# Designing a minibinder against an MmcQ/YjbR family protein

Target, an MmcQ/YjbR family DNA-binding protein from a Gemmatimonadota bacterium: MPPSALTHDDVRRLARAFPEVHEGAHMGHADLRVRDKIFASLPDDPAVVSMKIAPVNLDVLVRSDPETFRDVWGGRWVEVRLASVTRDTLRDLLEDAWRMTAPASLVNATRSDTPSVAATSERSLSH

Starting binder, 65 residues: SEAFKRIYRILYEIYRSLKRARDANRAEGGPLAAEIERILETIYYSTVPIAEFIFVLDELERRAQ

The two are predicted to dock like this:
């Protein structure tokens, strides 16, 4: 039997892999936030999710796959149809949305390379 | 800060009323549900900054003790 389409719970699980993500609500719809800035929305329609995006990236996605991607807010928010997006693409888009929204200090701490010591994530000495 | 919270509440009441109007129009086979949906999208996305700003105001009030 083929696997079922991705769900809002899959979106939540993927997004919670990013630092400091939590769920809120706006206008009665669940949303996903970092430091209380909204980067993704879980609308009443379970078939779609929306998230922040750079306008140039949205343009590429909509031109290449308009069945999956729709501009819902001036090139700044993309609606993604969960039945037709791959898990890897969804994860990448959610990560991009998180990265666009999180404070620069948090983004830099997450992206910092550490020496080959496996246990050392850089404990940021952010003052 | 109470003024911004009151504005948000009014917008949310409008949003919910429009959702009911969309649903009623759709159920009656009326032609307006798609137009109402676009209005709902406009309200939703345009008010994201207000929702975020209310959180900032609550944090500042908490710190002011």
């Amino acid at each position: 039997m083929p696997p079922s389409a991705l769900t809002h719970d899959d979106v939540r699980r993927l997004a919670r892999a990013f630092p400091e993500v939590h769920e809120g609500a706006h206008m009665g719809h669940a949303d996903l936030r970092v430091r209380d800035k909204i980067f993704a929305s879980l609308p009443d329609d379970p078939a779609v999710v929306s998230m922040k995006i750079a306008p140039v990236n949205l343009d590429v996605l909509v031109r290449s796959d308009p069945e999956t991607f729709r501009d819902v807010w001036g090139g700044r928010w993309v609606e993604v149809r969960l039945a037709s997006v791959t898990r890897d693409t969804l994860r990448d888009l959610l990560e991009d949305a998180w990265r666009m929204t999180a404070p620069a200090s948090l983004v830099n701490a997450t992206r910092s390379d550490t020496p080959s010591v496996a246990a050392t994530s850089e404990r940021s000495l952010s003052h | 800060s109470e003024a911004f919270k009151r504005i948000y509440r009014i917008l949310y009441e409008i949003y919910r009323s429009l959702k009911r109007a969309r649903d009623a129009n759709r159920a009656e086979g009326g032609p307006l549900a798609a137009e109402i949906e676009r209005i709902l999208e406009t309200i939703y996305y345009s008010t994201v900054p207000i929702a975020e700003f209310i959180f900032v105001l609550d944090e500042l009030e908490r710190r002011a003790q």

The target site comprises strand residues, including His26, His29, Arg33, Lys37, Ile38, Ser41, Val72, Trp73 and Trp77, and loop residues such as Met27 and Asp36. The binder's first helix lies against the target's 26–29 stretch, while its second runs across the wider site. All structures and binding outcomes here are computed predictions, not assay results.

Each variant mutates the parent, meaning the best binder so far, and is compared with it.

## Variant 1

How do Tyr12Leu, Glu41Tyr and Tyr44Arg affect the thermodynamic favourability of binding?

Prediction: It goes down. In the second helix, Arg44 keeps a backbone hydrogen bond to target His26 but loses the tyrosine's packing against His26, Met27 and Ser41 and its hydrogen bond to Ser41. Tyr41 trades a salt bridge with target Arg70 for contacts with Val72 and Glu79, while Leu12, in the first helix, loses touch with target Gly28. Losing the ring at 44 is a plausible cause, though it is not isolated here.

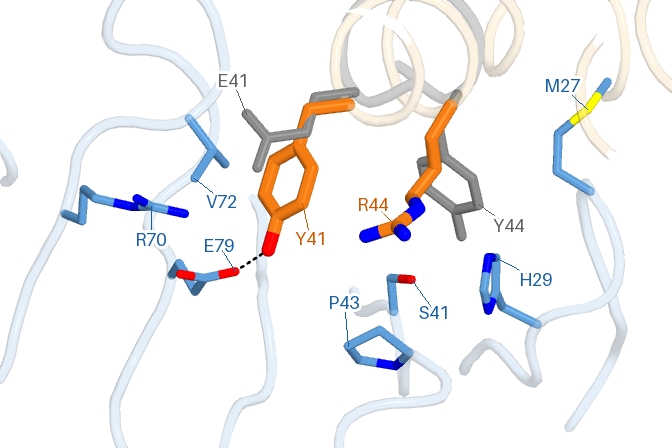
Tyr44Arg and Glu41Tyr, with old side chains gray, new ones orange, and target residues including Met27, Ser41, Arg70 and Glu79 blue. Only one of the repeated predictions is pictured each time, with dashes for its possible hydrogen bonds; a bond that most other predictions lack is treated as absent in the text.

## Variant 2

How does the variant with Thr42His, Glu52Gln and Phe55Trp stack up against the parent on binding?

Prediction: Behind it. Along the second helix, His42 still meets target Trp73, and Trp55 adds a hydrogen bond to target Asp36. Neutral Gln52, however, gives up the salt bridge to target Lys52 and the packing against Ile38. Binder Ala51 also slips from target His26, and these losses may outweigh the new bond.

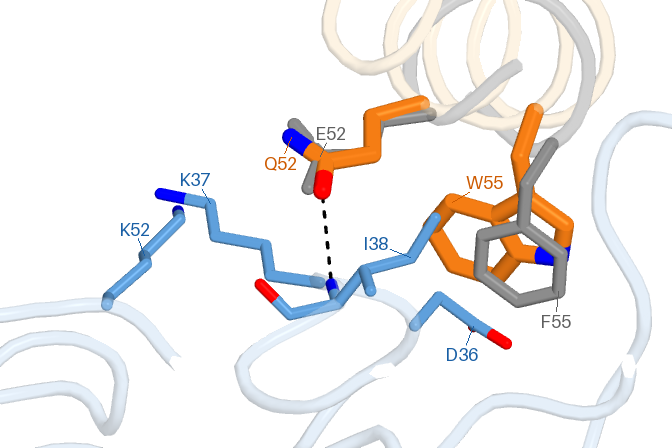
Glu52Gln and Phe55Trp with target Asp36, Lys37, Ile38 and Lys52.

## Variant 3

Does the Phe55Val variant bind the target less well than the parent?

Prediction: No, it binds better, and becomes the parent. Both side chains rest against target Asp36 from late in the second helix, so the contacts do not explain the gain. Perhaps a small group fits beside this charged loop residue more easily than a bulky ring.

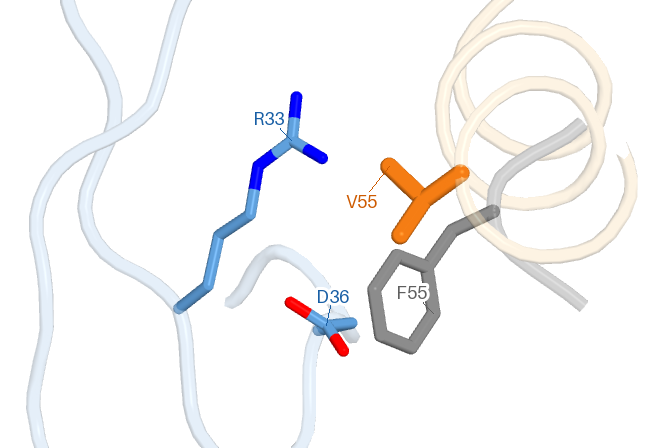
Phe55Val with target Arg33 and Asp36.

## Variant 4

What do Leu11Phe, Glu41Gln and Glu52His do to the favourability of binding?

Prediction: It goes up, and all three are carried forward. Gln41 gives up the salt bridge to target Arg70, but sheds a nearby like charge, target Glu79, and hydrogen-bonds to the backbone of Val72. His52 keeps the glutamate's packing against target Lys37 and Ile38 and its bond to the Ile38 backbone. Phe11, in the first helix, only grazes target Met27, as leucine did.

Elsewhere, binder Val48 gains contact with target His26 as Ala51 loses it, and binder Tyr8 loses its bond to the Met27 backbone. Relief of charge repulsion may help, but no single mutation can take the credit.

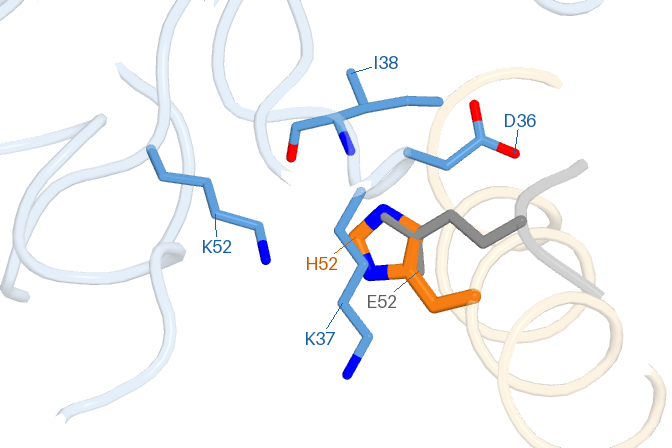
Glu52His with target Asp36, Lys37, Ile38 and Lys52.

## Variant 5

Where do Tyr44Thr, Thr47Leu and Val48Met leave binding relative to the parent?

Prediction: Far behind, with no reliable binding pose. All three sit mid-way along the second helix. Threonine lacks the reach of Tyr44, leucine cannot reproduce the Thr47 hydroxyl's bond to target His26, and methionine may crowd the space Val48 fills among target His26, Ile38 and Trp77. Any of these could be responsible.

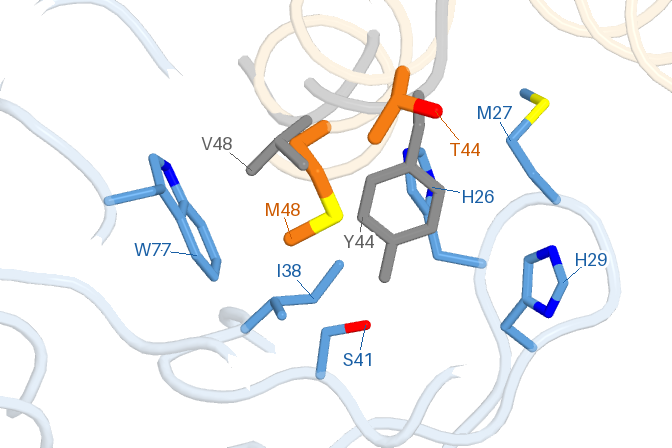
Tyr44Thr and Val48Met laid onto the parent's pose, with target His26, Ile38, Ser41 and Trp77.

## Variant 6

Does Tyr12Leu alone make the binder hold its target less well?

Prediction: No, it binds about as well, and the parent stays. Leucine lies against target Met27 just as tyrosine does, suggesting that a nonpolar surface suffices here. This points toward the other mutations as the trouble in variant 1.

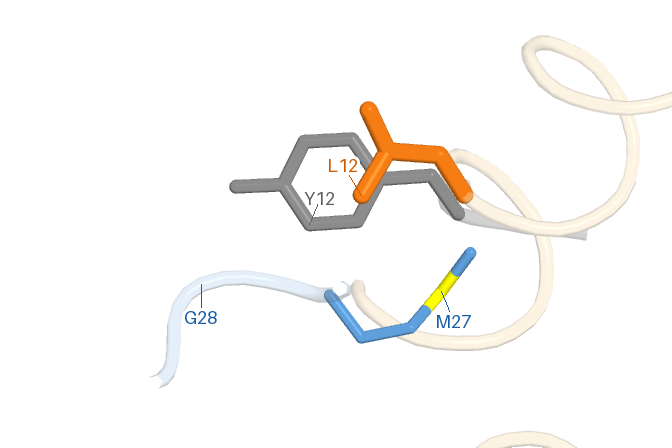
Tyr12Leu with target Met27 and Gly28.

## Variant 7

How is the favourability of binding affected by Tyr8Arg, Ile43Leu and Arg63Gly?

Prediction: It drops sharply, and the model finds no convincing placement. Only Tyr8, in the first helix, has steady target contacts in the parent, hydrogen-bonding to His26 and covering His26 and Met27. A flexible, charged arginine may replace that ring poorly, although the other mutations could disturb the second helix, which glycine tends to destabilise.

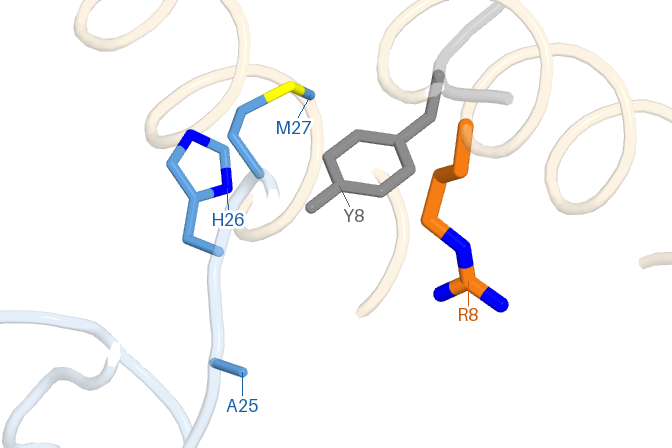
Tyr8Arg laid onto the parent's pose, with target Ala25, His26 and Met27.

## Variant 8

How does the variant with Ser46Ile, Thr47Pro and His52Arg compare with the parent?

Prediction: Its binding falls far behind, and its position is uncertain. Proline removes the hydroxyl that bonds to target His26 and may kink the second helix. Arg52 would bring positive charge near target Lys37 and Lys52, while Ile46 would add bulk beside target Trp73. These possible causes cannot be separated.

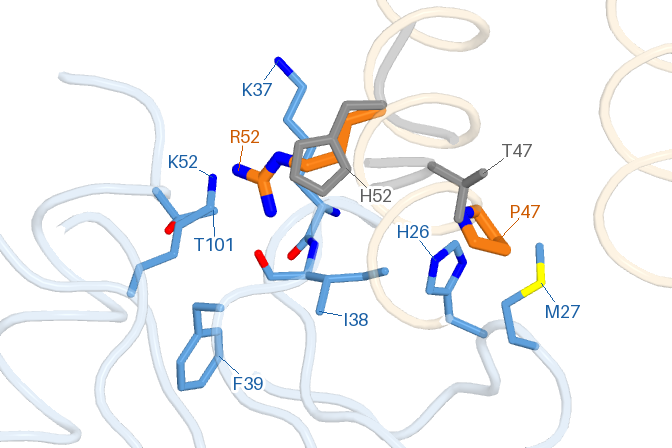
His52Arg and Thr47Pro laid onto the parent's pose, with target His26, Met27, Lys37 and Lys52.

## Variant 9

Does the variant with Ser46Val, His52Asp and Arg63Met bind less well than the parent?

Prediction: Yes, less well. Val46 keeps the contact with target Trp73, and position 63 stays clear of the target. Asp52 forms a salt bridge with target Lys52 and keeps the bond to the Ile38 backbone, but no longer packs against Ile38. As in variant 2, losing that packing accompanies a decline, so it may matter more than charge pairing.

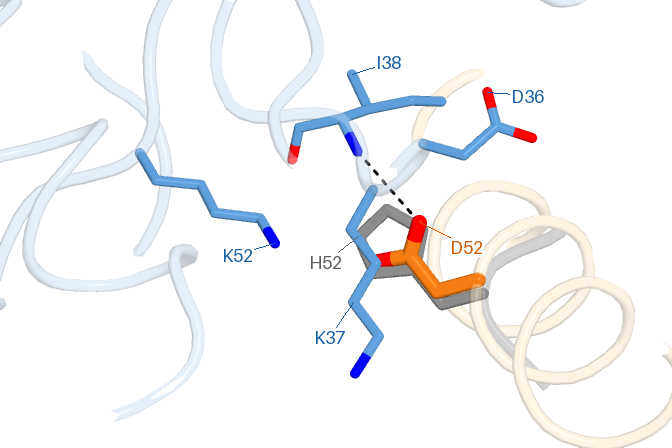
His52Asp with target Asp36, Lys37, Ile38 and Lys52.

## Variant 10

How does Ala51His affect the thermodynamic favourability of binding?

Prediction: It goes down steeply, leaving no dependable pose. Ala51, in the second helix, only brushes target His26. The larger, polar histidine apparently is not accommodated in this parent, but without a pose the reason is unclear.

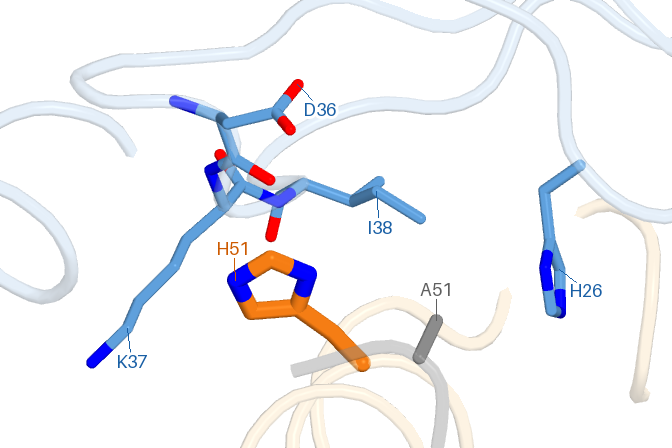
Ala51His laid onto the parent's pose, with target His26, Asp36, Lys37 and Ile38.

## Variant 11

How does the variant with Lys19Leu, Tyr44Lys and Val56Ala stack up on binding?

Prediction: Far behind the parent, without a settled placement. Leu19 cannot make the first helix's salt bridge to target Asp44, and Lys44 lacks the ring that lies against target His26, Met27, His29 and Ser41. Val56 has only marginal contact with target Lys37, making it a less likely cause.

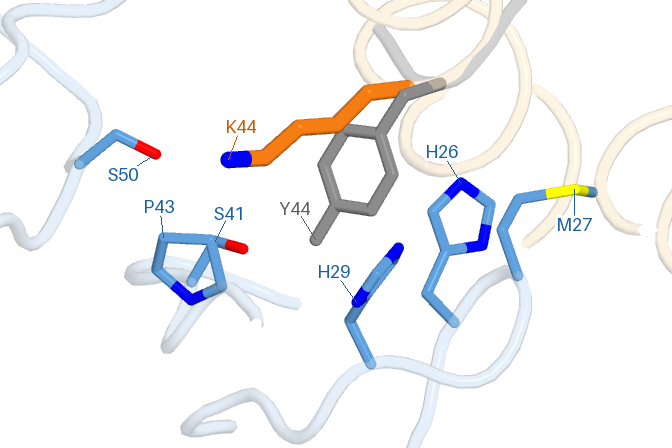
Tyr44Lys laid onto the parent's pose, with target His26, Met27, His29 and Ser41.

## Variant 12

Does Tyr44Lys on its own bind less well than the parent?

Prediction: Yes, far less well, again with no trustworthy pose. This mutation alone is enough to account for variant 11. Tyrosine offers a flat packing surface and a hydroxyl able to bond to target Ser41, a combination that lysine's flexible, charged chain presumably cannot match.

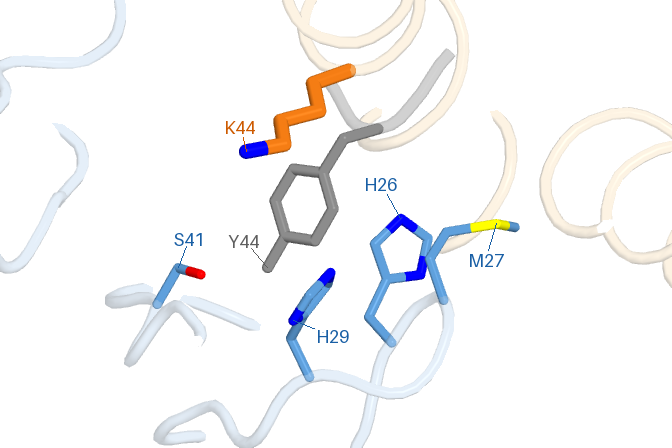
Tyr44Lys laid onto the parent's pose, beside target His26, Met27, His29 and Ser41.

## Variant 13

How do Lys19Glu, Tyr45Phe and Ala51His change the favourability of binding?

Prediction: It goes up, and this variant becomes the parent. Glu19 exchanges the salt bridge to target Asp44 for a hydrogen bond to His29. Phe45 loses the hydroxyl bond to target Ser50 but stays nestled against Val72, Trp73 and Trp77. His51 hydrogen-bonds to target Arg33 and the Asp36 backbone, and leans on Ile38.

Binder Val55 also gains contact with target Lys37, while binder Tyr15 loses its bond to target His29 and Tyr44 loses its packing there. Since Ala51His alone fares so badly in variant 10, its effect appears to depend on context. The other mutations may allow a small shift that makes room for it.

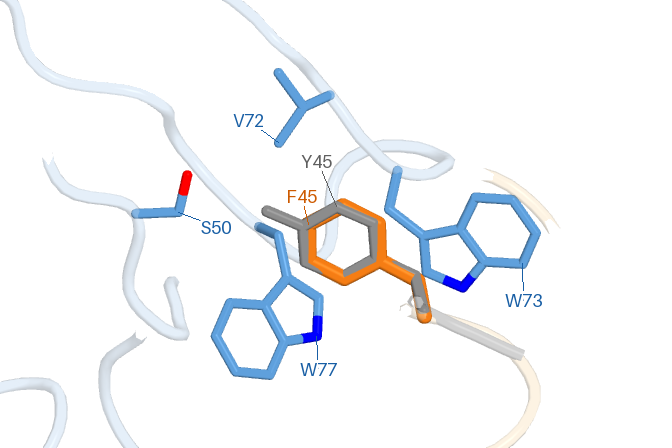
Tyr45Phe with target Ser50, Val72, Trp73 and Trp77.

## Variant 14

How does the variant with Tyr12Leu, Ile50Leu and Phe53Leu measure up on binding?

Prediction: Roughly level, so the parent stays. Leu12 preserves the contact with target Met27. Second-helix positions 50 and 53 have no lasting target contact before or after, and both remain hydrophobic.

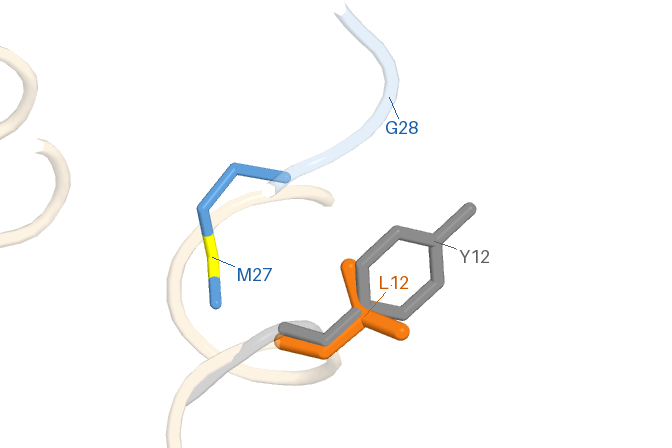
Tyr12Leu beside target Met27 and Gly28.

## Variant 15

Does the variant with Arg16Trp, Tyr44Val and Val56Lys bind less well than the parent?

Prediction: Yes, much less well, and it cannot be placed with confidence. Valine is too short to mimic Tyr44, a likely cause given variant 12. Trp16 also replaces a first-helix arginine that bonds to the target's Met27 backbone, and Lys56 would put like charge near target Lys37.

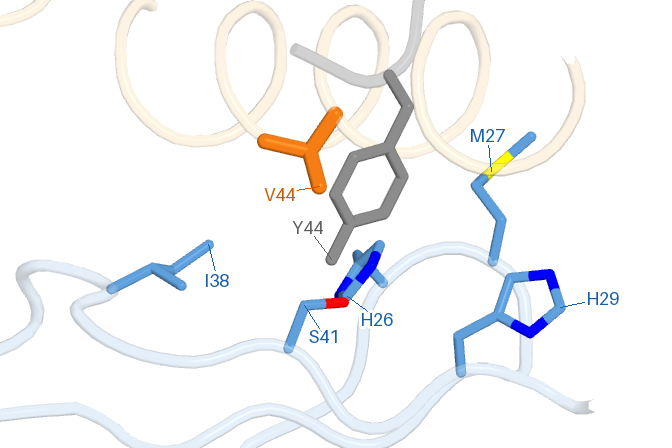
Tyr44Val with target His26, Met27, His29, Ile38 and Ser41.

## Variant 16

How does Tyr12Leu affect the favourability of binding in the present parent?

Prediction: It is essentially unaffected, and the mutation is not kept. Leucine again meets target Met27. Binder Tyr15 regains its hydrogen bond to target His29, without evident benefit.

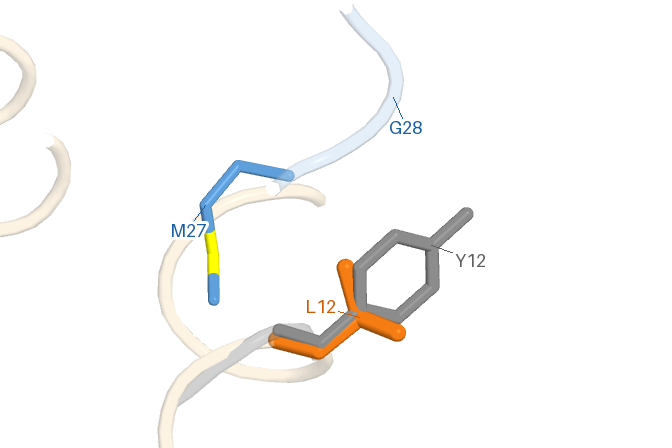
Tyr12Leu shown with target Met27 and Gly28.

## Variant 17

How does the Phe53Leu variant stack up against the parent on binding?

Prediction: About even, leaving the parent in place. Neither side chain engages the target steadily, and both suit a helix, consistent with variant 14.

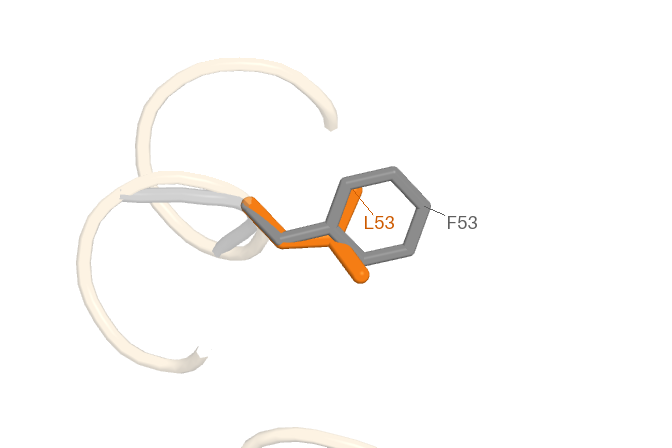
Phe53Leu, with no target residue close enough to be drawn.

## Variant 18

Does the variant with Phe11Leu, Tyr44Gln and Ser46Ile bind less well than the parent?

Prediction: Yes, far less well, with no credible pose. Glutamine can hydrogen-bond but lacks the ring that Tyr44 sets against target His26 and Met27, which is probably the main loss. Leu11 reverts a residue at the fringe of target Met27, and Ile46 might crowd target Trp73, but neither is tested alone.

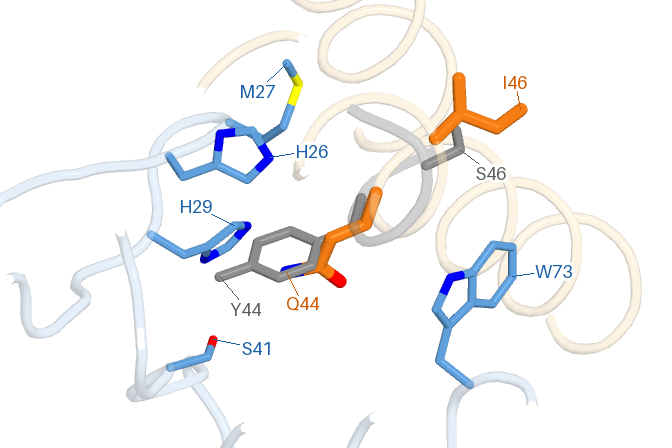
Tyr44Gln and Ser46Ile laid onto the parent's pose, with target His26, Met27, Ser41 and Trp73.

## What this target wants

The best design is variant 13: SEAFKRIYRIFYEIYRSLERARDANRAEGGPLAAEIERILQTIYFSTVPIHHFIVVLDELERRAQ

It carries Leu11Phe, Lys19Glu, Glu41Gln, Tyr45Phe, Ala51His, Glu52His and Phe55Val. It is predicted to bind far better than the starting design, with a confidently modelled interface.

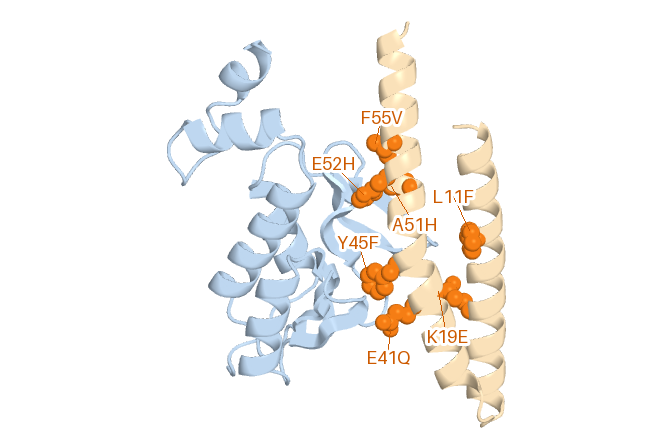
The final complex, with the target pale blue, the binder pale orange, and side chains that differ from the start as orange spheres.

The predictions favour keeping binder Tyr44 against target His26, Met27 and Ser41, since every variant replacing it falls behind. They also favour Tyr8 and Thr47 as hydrogen-bond partners for target His26, and compact Val48 against target Ile38 and Trp77, though these are only tested in combinations.

The favoured design sets an aromatic ring at binder position 45 against target Val72, Trp73 and Trp77, and neutral Gln41 beside the Val72 backbone. Its His52 both packs against and bonds to target Ile38, and small Val55 does better than phenylalanine beside target Asp36. His51 adds bonds to target Arg33 and Asp36, but is favoured only in the company of Glu19 and Phe45. Binder positions 12, 50 and 53 tolerate leucine.

The predictions argue against losing the ring at 44, introducing proline into the second helix, or trading packing against target Ile38 for a salt bridge.